Designing a minibinder for the Spo0A C-terminal domain

How can a small helical protein cover a surface where aromatic rings, charged side chains and exposed loop backbone lie close together? Rings call for nonpolar cover, while polar groups need partners to replace the water they lose. This is the problem posed by the target, a sporulation initiation factor Spo0A C-terminal domain-containing protein from Eubacteriales.

Target sequence: MVDPTVENKLRSLGLMGNYQGYHCLVYSVHLIQADDTYLDMATKRLYPEVARFFGMNPGAVDSAMRTAISLCCTRCQAQVSQMCEGKARPTVTEFLHGLVKQLAE

Starting binder, 88 residues: SEMLKKLEKLIKMVEKEKLPKLTKKNTLVMLRMAYEFVDELENNVDFSKEFVEFLKRLFRIQIKKLYKVPKKLGKQIAKAIKEVMKLK

Computed backbone of the complex, before any changes:
Amino acid sequence: MVDPTVENKLRSLGLMGNYQGYHCLVYSVHLIQADDTYLDMATKRLYPEVARFFGMNPGAVDSAMRTAISLCCTRCQAQVSQMCEGKARPTVTEFLHGLVKQLAE
Amino acid sequence: SEMLKKLEKLIKMVEKEKLPKLTKKNTLVMLRMAYEFVDELENNVDFSKEFVEFLKRLFRIQIKKLYKVPKKLGKQIAKAIKEVMKLK
């Protein structure tokens, strides 16, 4: 078993590994944990790097992550809201911020 | 399974290897994705054709970057990933 901490958290929010957005979110967390300016510069740094890694365009990365987050909101609304400072429908960066913060605790 | 054990061994080998930070992280992400894919297949998770092509595309891209990994280890990783791509 590899270290599945990010994966386990996303699965607890109703995501599974058969969604492209799941993998984009996992990789995004790894990038942000290594350099938190990825979160501050999502459009200029995060999306292009995720896109390059997966062979996608940045718009497709954004769309895939939004779709995955929407599933989390539908399946685990209360947990998502708690993770994201009470926001019922967090943006990609708000979701990633909450996720990274919770994994650090 | 035999494939999961092989992937886990490769992950541990990469974790111990002296590699540039980004190279190590990207290689581990690819291996962990392969591990999760095989594990979910063994648990009868269904994958769309679109998702399988997404995964194969990522694997093909990342295999080309294995020149940054010691040659023997890189060949073992490439072989294992190619075997994973044949499962679907």
């Amino acid at each position: 078993m590899v270290d599945p901490t990010v994966e386990n958290k996303l699965r607890s929010l109703g995501l599974m590994g058969n969604y492209q957005g799941y993998h984009c979110l996992v990789y995004s967390v790894h990038l942000i944990q290594a350099d938190d300016t990825y979160l501050d510069m999502a459009t200029k740094r995060l999306y292009p790097e995720v896109a390059r890694f997966f062979g996608m365009n940045p718009g497709a990365v954004d769309s895939a992550m939004r779709t995955a987050i929407s599933l989390c909101c539908t399946r685990c609304q209360a947990q998502v809201s708690q993770m994201c400072e009470g926001k019922a429908r967090p943006t990609v960066t708000e979701f990633l911020h909450g996720l990274v913060k919770q994994l650090a605790e | 399974s035999e494939m999961l054990k092989k992937l886990e061994k490769l992950i541990k080998m990469v974790e111990k290897e002296k590699l540039p930070k980004l190279t190590k992280k990207n290689t581990l992400v690819m291996l962990r994705m392969a591990y999760e894919f095989v594990d979910e297949l063994e648990n009868n998770v269904d994958f769309s054709k679109e998702f399988v092509e997404f995964l194969k595309r990522l694997f093909r891209i990342q295999i080309k970057k294995l020149y940054k990994v010691p040659k023997k280890l890189g060949k073992q990783i490439a072989k294992a990933i190619k075997e994973v791509m044949k499962l679907k």

All structures and outcomes here are predictions about the interface, and none has been tested by experiment. Each variant is made from and compared with the parent sequence, meaning the best design so far.

What does I11R+E36D do to the starting binder? The pair is computed to be neutral, so the parent sequence stays. Binder Glu36, in helix 2, forms a salt bridge with target Arg11 and a hydrogen bond with target Tyr22, but lies near the like charge of target Glu7. The shorter Asp36 only grazes Arg11. In binder helix 1, Ile11 has no lasting target contact, whereas its arginine replacement rests against target Met1. Losses and gains may cancel.

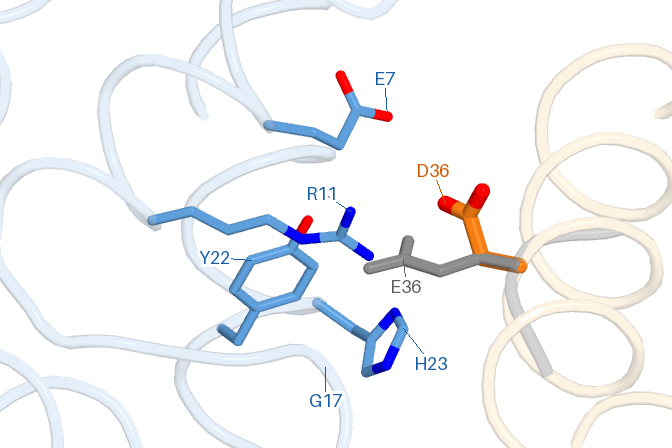
E36D, with the old side chain gray, the new one orange, and target residues including Glu7, Arg11 and Tyr22 blue. Only one of the repeated predictions is pictured each time, with dashes for its possible hydrogen bonds; the description keeps to bonds found in a majority of the models.

How does E8I+R57Q fare? It is computed to be strongly unfavorable. Binder Glu8 makes no steady target contact, while Arg57, in helix 3, hydrogen-bonds to the backbone of target Gly55. The variant cannot be placed reliably on the target, and neither mutation can be blamed alone.

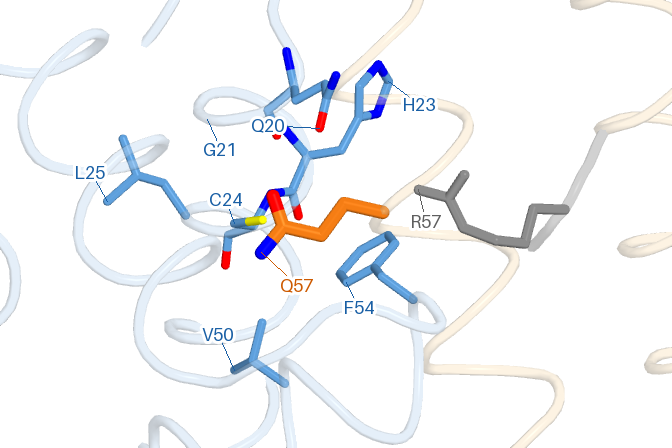
R57Q overlaid on the parent pose, with target Gln20, His23 and Phe54.

What happens with I11V+F54I? This combination is computed to be highly unfavorable. Binder Phe54, in helix 3, nestles among target Gln20, His23, Phe54 and Met56. A branched isoleucine may cover them less well than a flat ring, but the variant's position is uncertain and I11V could contribute.

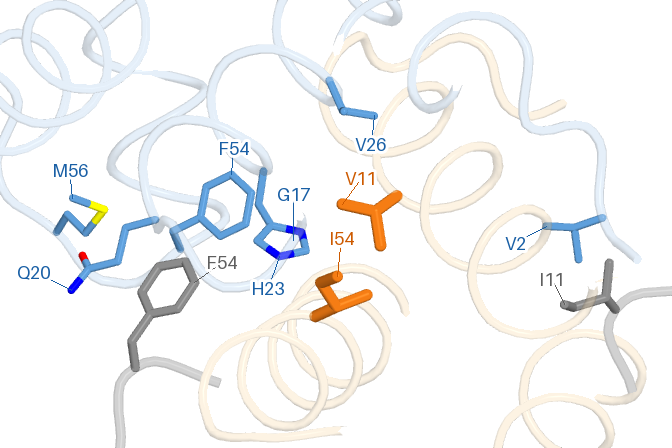
I11V+F54I overlaid on the parent pose, with target Gln20, His23, Phe54 and Met56.

What is the effect of F54M? It is computed to be unfavorable, and no dependable complex emerges. Methionine is hydrophobic but flexible, and probably a poor substitute for the binder ring that meets target His23 and Phe54.

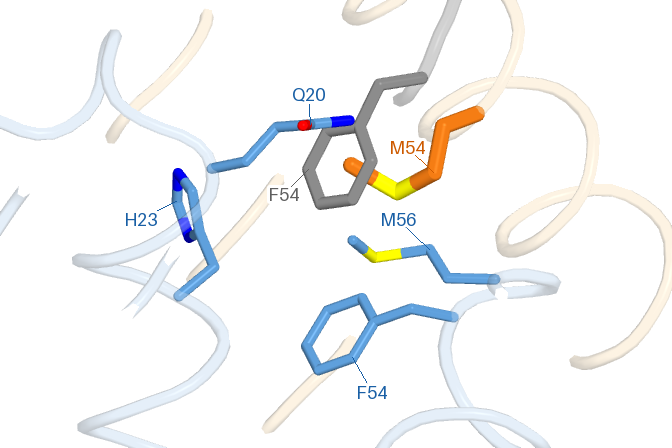
F54M among target Gln20, His23, Phe54 and Met56.

How about I11A+V45M? Together they are computed to be strongly unfavorable, leaving the binding geometry unresolved. In the parent sequence, loop residue Val45 only brushes target Asn18 and Ile11 has no stable target partner, so lost contacts offer little explanation.

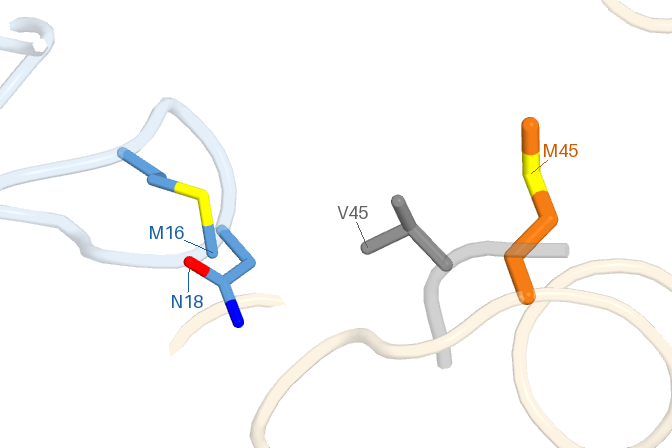
V45M beside target Met16 and Asn18.

What does I11L do alone? The swap is computed to be highly unfavorable, with no reliable placement. Since binder Ile11 holds no steady target contact, an effect on the binder's own helix packing is possible, though that leaves the tolerance of arginine in I11R+E36D unexplained.

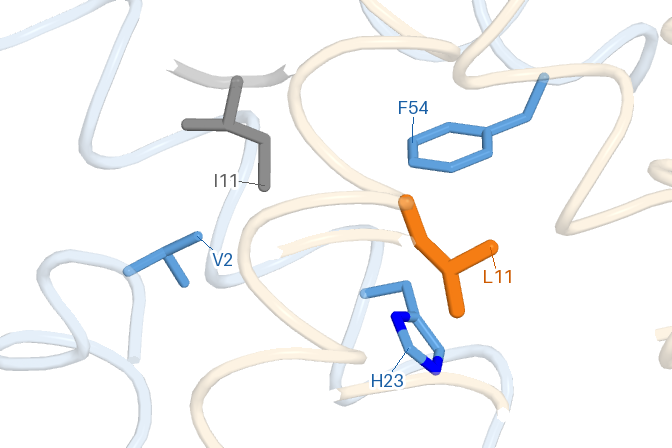
I11L overlaid on the parent pose, with target Val2, His23 and Phe54.

Where does M30Q+M33F lead? The result is computed to be strongly unfavorable, and the complex is poorly defined. In binder helix 2, Met33 lies against target His23 and Phe54, while Met30 has no persistent target contact. A rigid ring may not fit where methionine bends, or polar glutamine may disturb the fold.

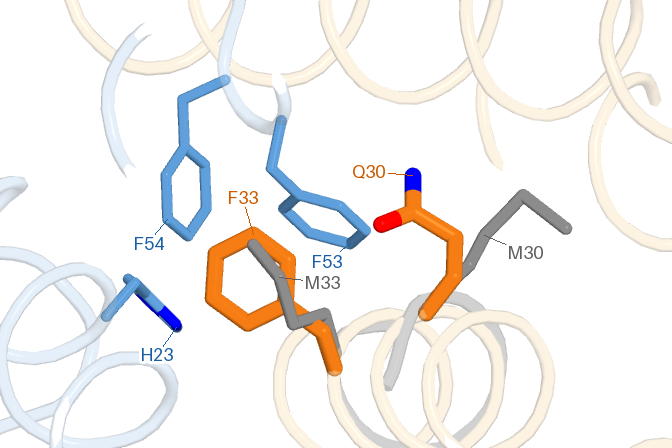
M30Q+M33F overlaid on the parent pose, with target His23, Phe53 and Phe54.

How does R32V+D46S compare? It is computed to be unfavorable and has no trustworthy pose. Binder Arg32, in helix 2, lacks a regular target partner, and loop residue Asp46 only skims target Asn18. These contacts do not account for the decline.

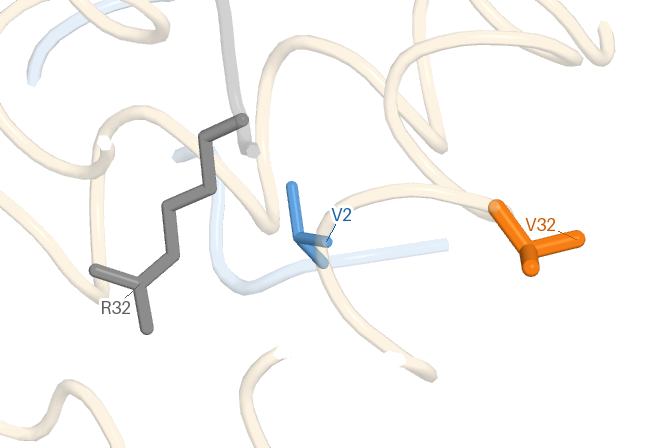
R32V overlaid on the parent pose, with target Val2.

What follows from R57S? The mutation is computed to be neutral and is not kept. Binder Ser57 loses the hydrogen bond to target Gly55. Elsewhere, binder Glu40 gains a salt bridge with target Arg11 and binder Val45 settles against target Met16, which may compensate.

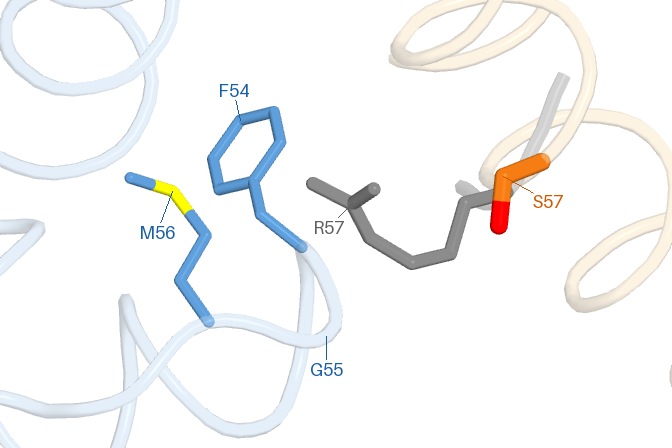
R57S near target Phe54, Gly55 and Met56.

What about R32L? This change is computed to be highly unfavorable, with no clear docking arrangement. Binder Arg32 has no steady target contact to lose, so the cause may be indirect, perhaps a preference for a polar side chain at this point on the helix.

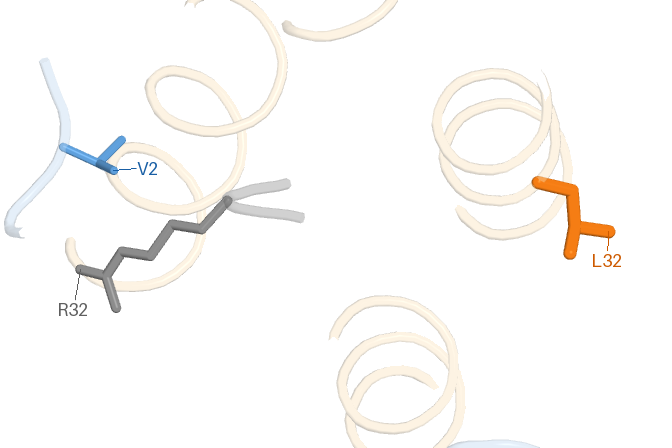
R32L overlaid on the parent pose, with target Val2.

How does the interface respond to N26W? The mutation is computed to be unfavorable. Binder Asn26, in helix 2, hydrogen-bonds to target Tyr27 and touches target Phe53. Tryptophan may be too bulky to reproduce that polar fit, although its own position is uncertain.

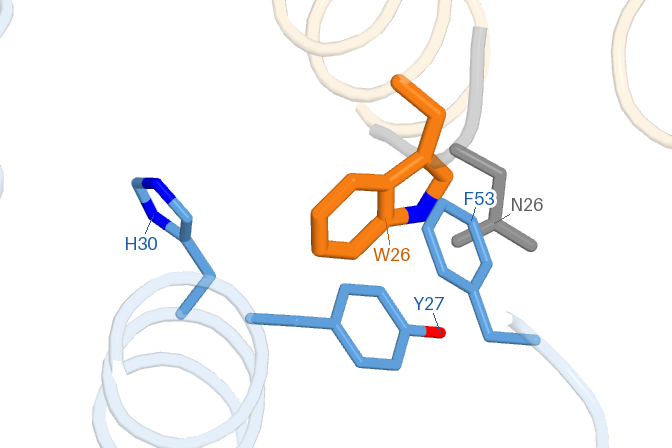
N26W with target Tyr27, His30 and Phe53.

What does I11W bring? Tryptophan here is computed to be strongly unfavorable, and the binder finds no convincing position. As with leucine, interface contacts do not explain why replacing binder Ile11 costs so much.

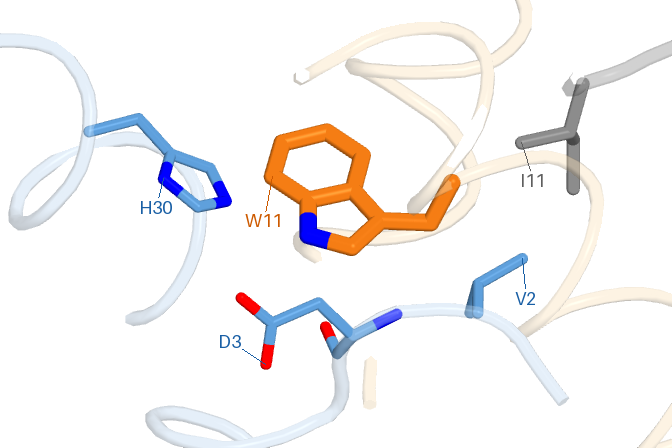
I11W overlaid on the parent pose, with target Val2, Asp3 and His30.

How does F54A turn out? It is computed to be highly unfavorable, with no reliable complex. Alanine removes the binder ring that spans target Gln20, His23, Phe54 and Met56. The milder penalty for methionine suggests that hydrophobic bulk does part of the ring's job.

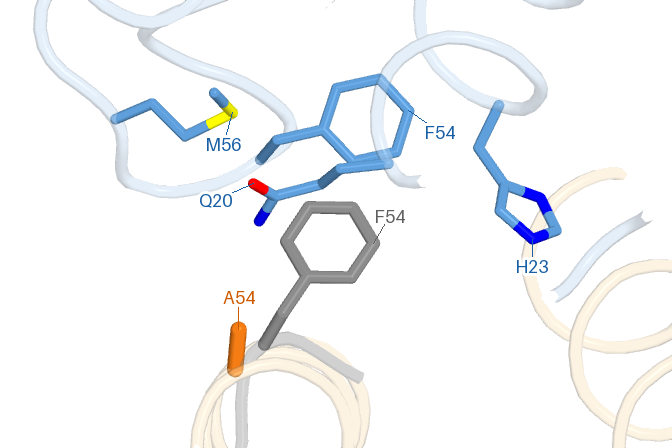
F54A with target Gln20, His23, Phe54 and Met56.

What comes of N26W+R57T? Like N26W alone, the pair is computed to be unfavorable. It replaces the binder side chains that hydrogen-bond to target Tyr27 and Gly55, and its new contacts cannot be assigned with confidence. The tryptophan may be enough to explain the result.

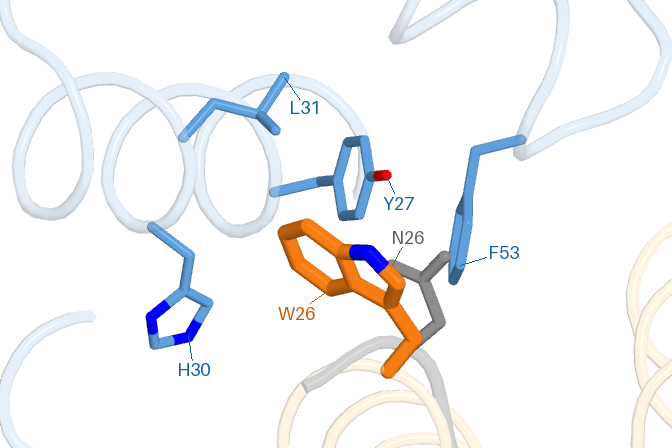
N26W with target Tyr27, His30, Leu31 and Phe53.

What is the effect of E40D? It is computed to be strongly favorable, and this variant becomes the parent sequence. Binder Glu40, in helix 2, only grazes target Gly17 and Asn18, whereas Asp40 forms a salt bridge with target Arg11. Binder Asp46 also gains a backbone hydrogen bond to target Asn18, while binder Asn26 loses its bond to target Tyr27. Glu40 reaches Arg11 in the R57S variant without net benefit, so the advantage may lie in how the shorter, less flexible acid holds its charge and lets the nearby loop settle.

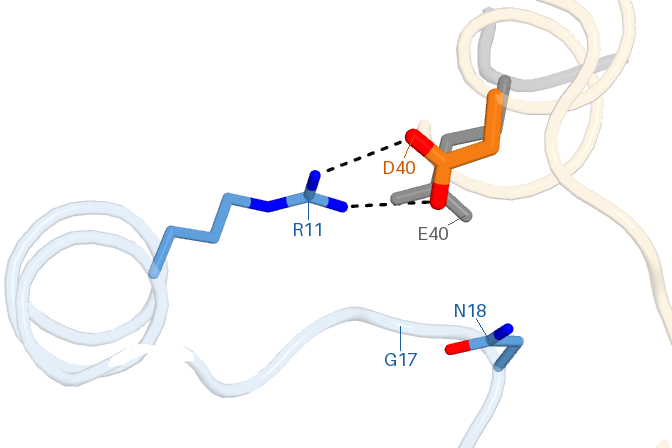
E40D with target Arg11, Gly17 and Asn18.

How does L58A fare in this background? The mutation is computed to be highly favorable and is carried forward with E40D. In binder helix 3, Leu58 leans on target Phe53 and Phe54, while Ala58 touches only the latter. The hydrogen bond from binder Asn26 to target Tyr27 returns. A small, helix-friendly side chain probably lets the binder sit better against the target's rings.

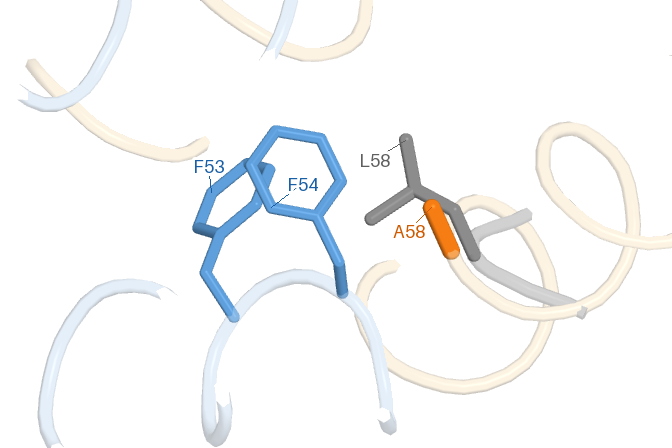
L58A facing target Phe53 and Phe54.

What happens with K25I+F51I? The pair is computed to be favorable, and both mutations are kept. In binder helix 2, Lys25 rests on target His30, whereas Ile25 meets target Tyr27. In helix 3, Ile51 retains the contacts of Phe51 with target Asn18, Tyr19 and Gln20 but gives up Gly17 and His23. Binder Lys21 now reaches target Ala34, binder Phe47 covers target Gly17, and binder Met33 trades target His23 for Phe53. Nonpolar packing may be better distributed, but neither mutation can be credited separately.

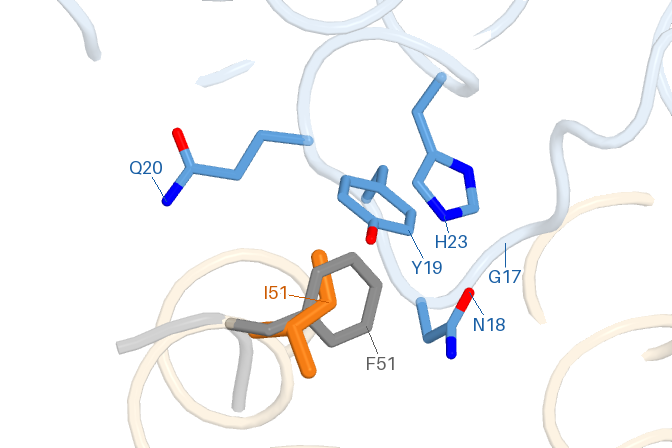
F51I with target Gly17, Asn18, Tyr19, Gln20 and His23.

The best design overall carries K25I+E40D+F51I+L58A. Relative to the start it is computed to be strongly favorable, and its interface is predicted with confidence.

Final sequence: SEMLKKLEKLIKMVEKEKLPKLTKINTLVMLRMAYEFVDDLENNVDFSKEIVEFLKRAFRIQIKKLYKVPKKLGKQIAKAIKEVMKLK

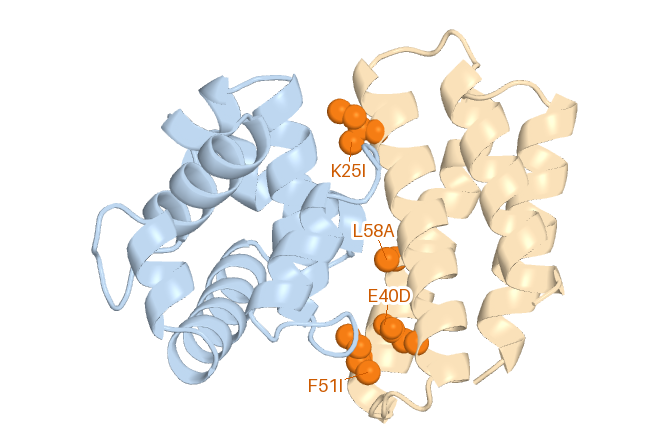
The final complex, with the target pale blue, the binder pale orange and the side chains that differ from the start as orange spheres.

The predictions favor a binder that covers the target's aromatic patch with side chains of well-matched size. Binder Ile25, Val29 and Met33 together lie over target Tyr27, Phe53 and Phe54. Binder position 54 does best with an aromatic ring beside target His23 and Met56, and position 58 with a small alanine. Binder Val45, Phe47 and Ile51 supply nonpolar cover for the target stretch from Met16 to Gln20.

Around this patch, the predictions favor binder acids Glu36 and Asp40 facing target Arg11, a compact amide at binder Asn26 for target Tyr27, and hydrogen bonds from binder Asp46 and Gln62 to target Asn18 and Phe53, respectively. The bond made by binder Arg57 appears dispensable. Changes to avoid in the binder are loss of the ring at 54, tryptophan at 26, a return to leucine at 58, and the hydrophobic replacements tried at 11 and 32, which can be costly even where no direct target contact is at stake.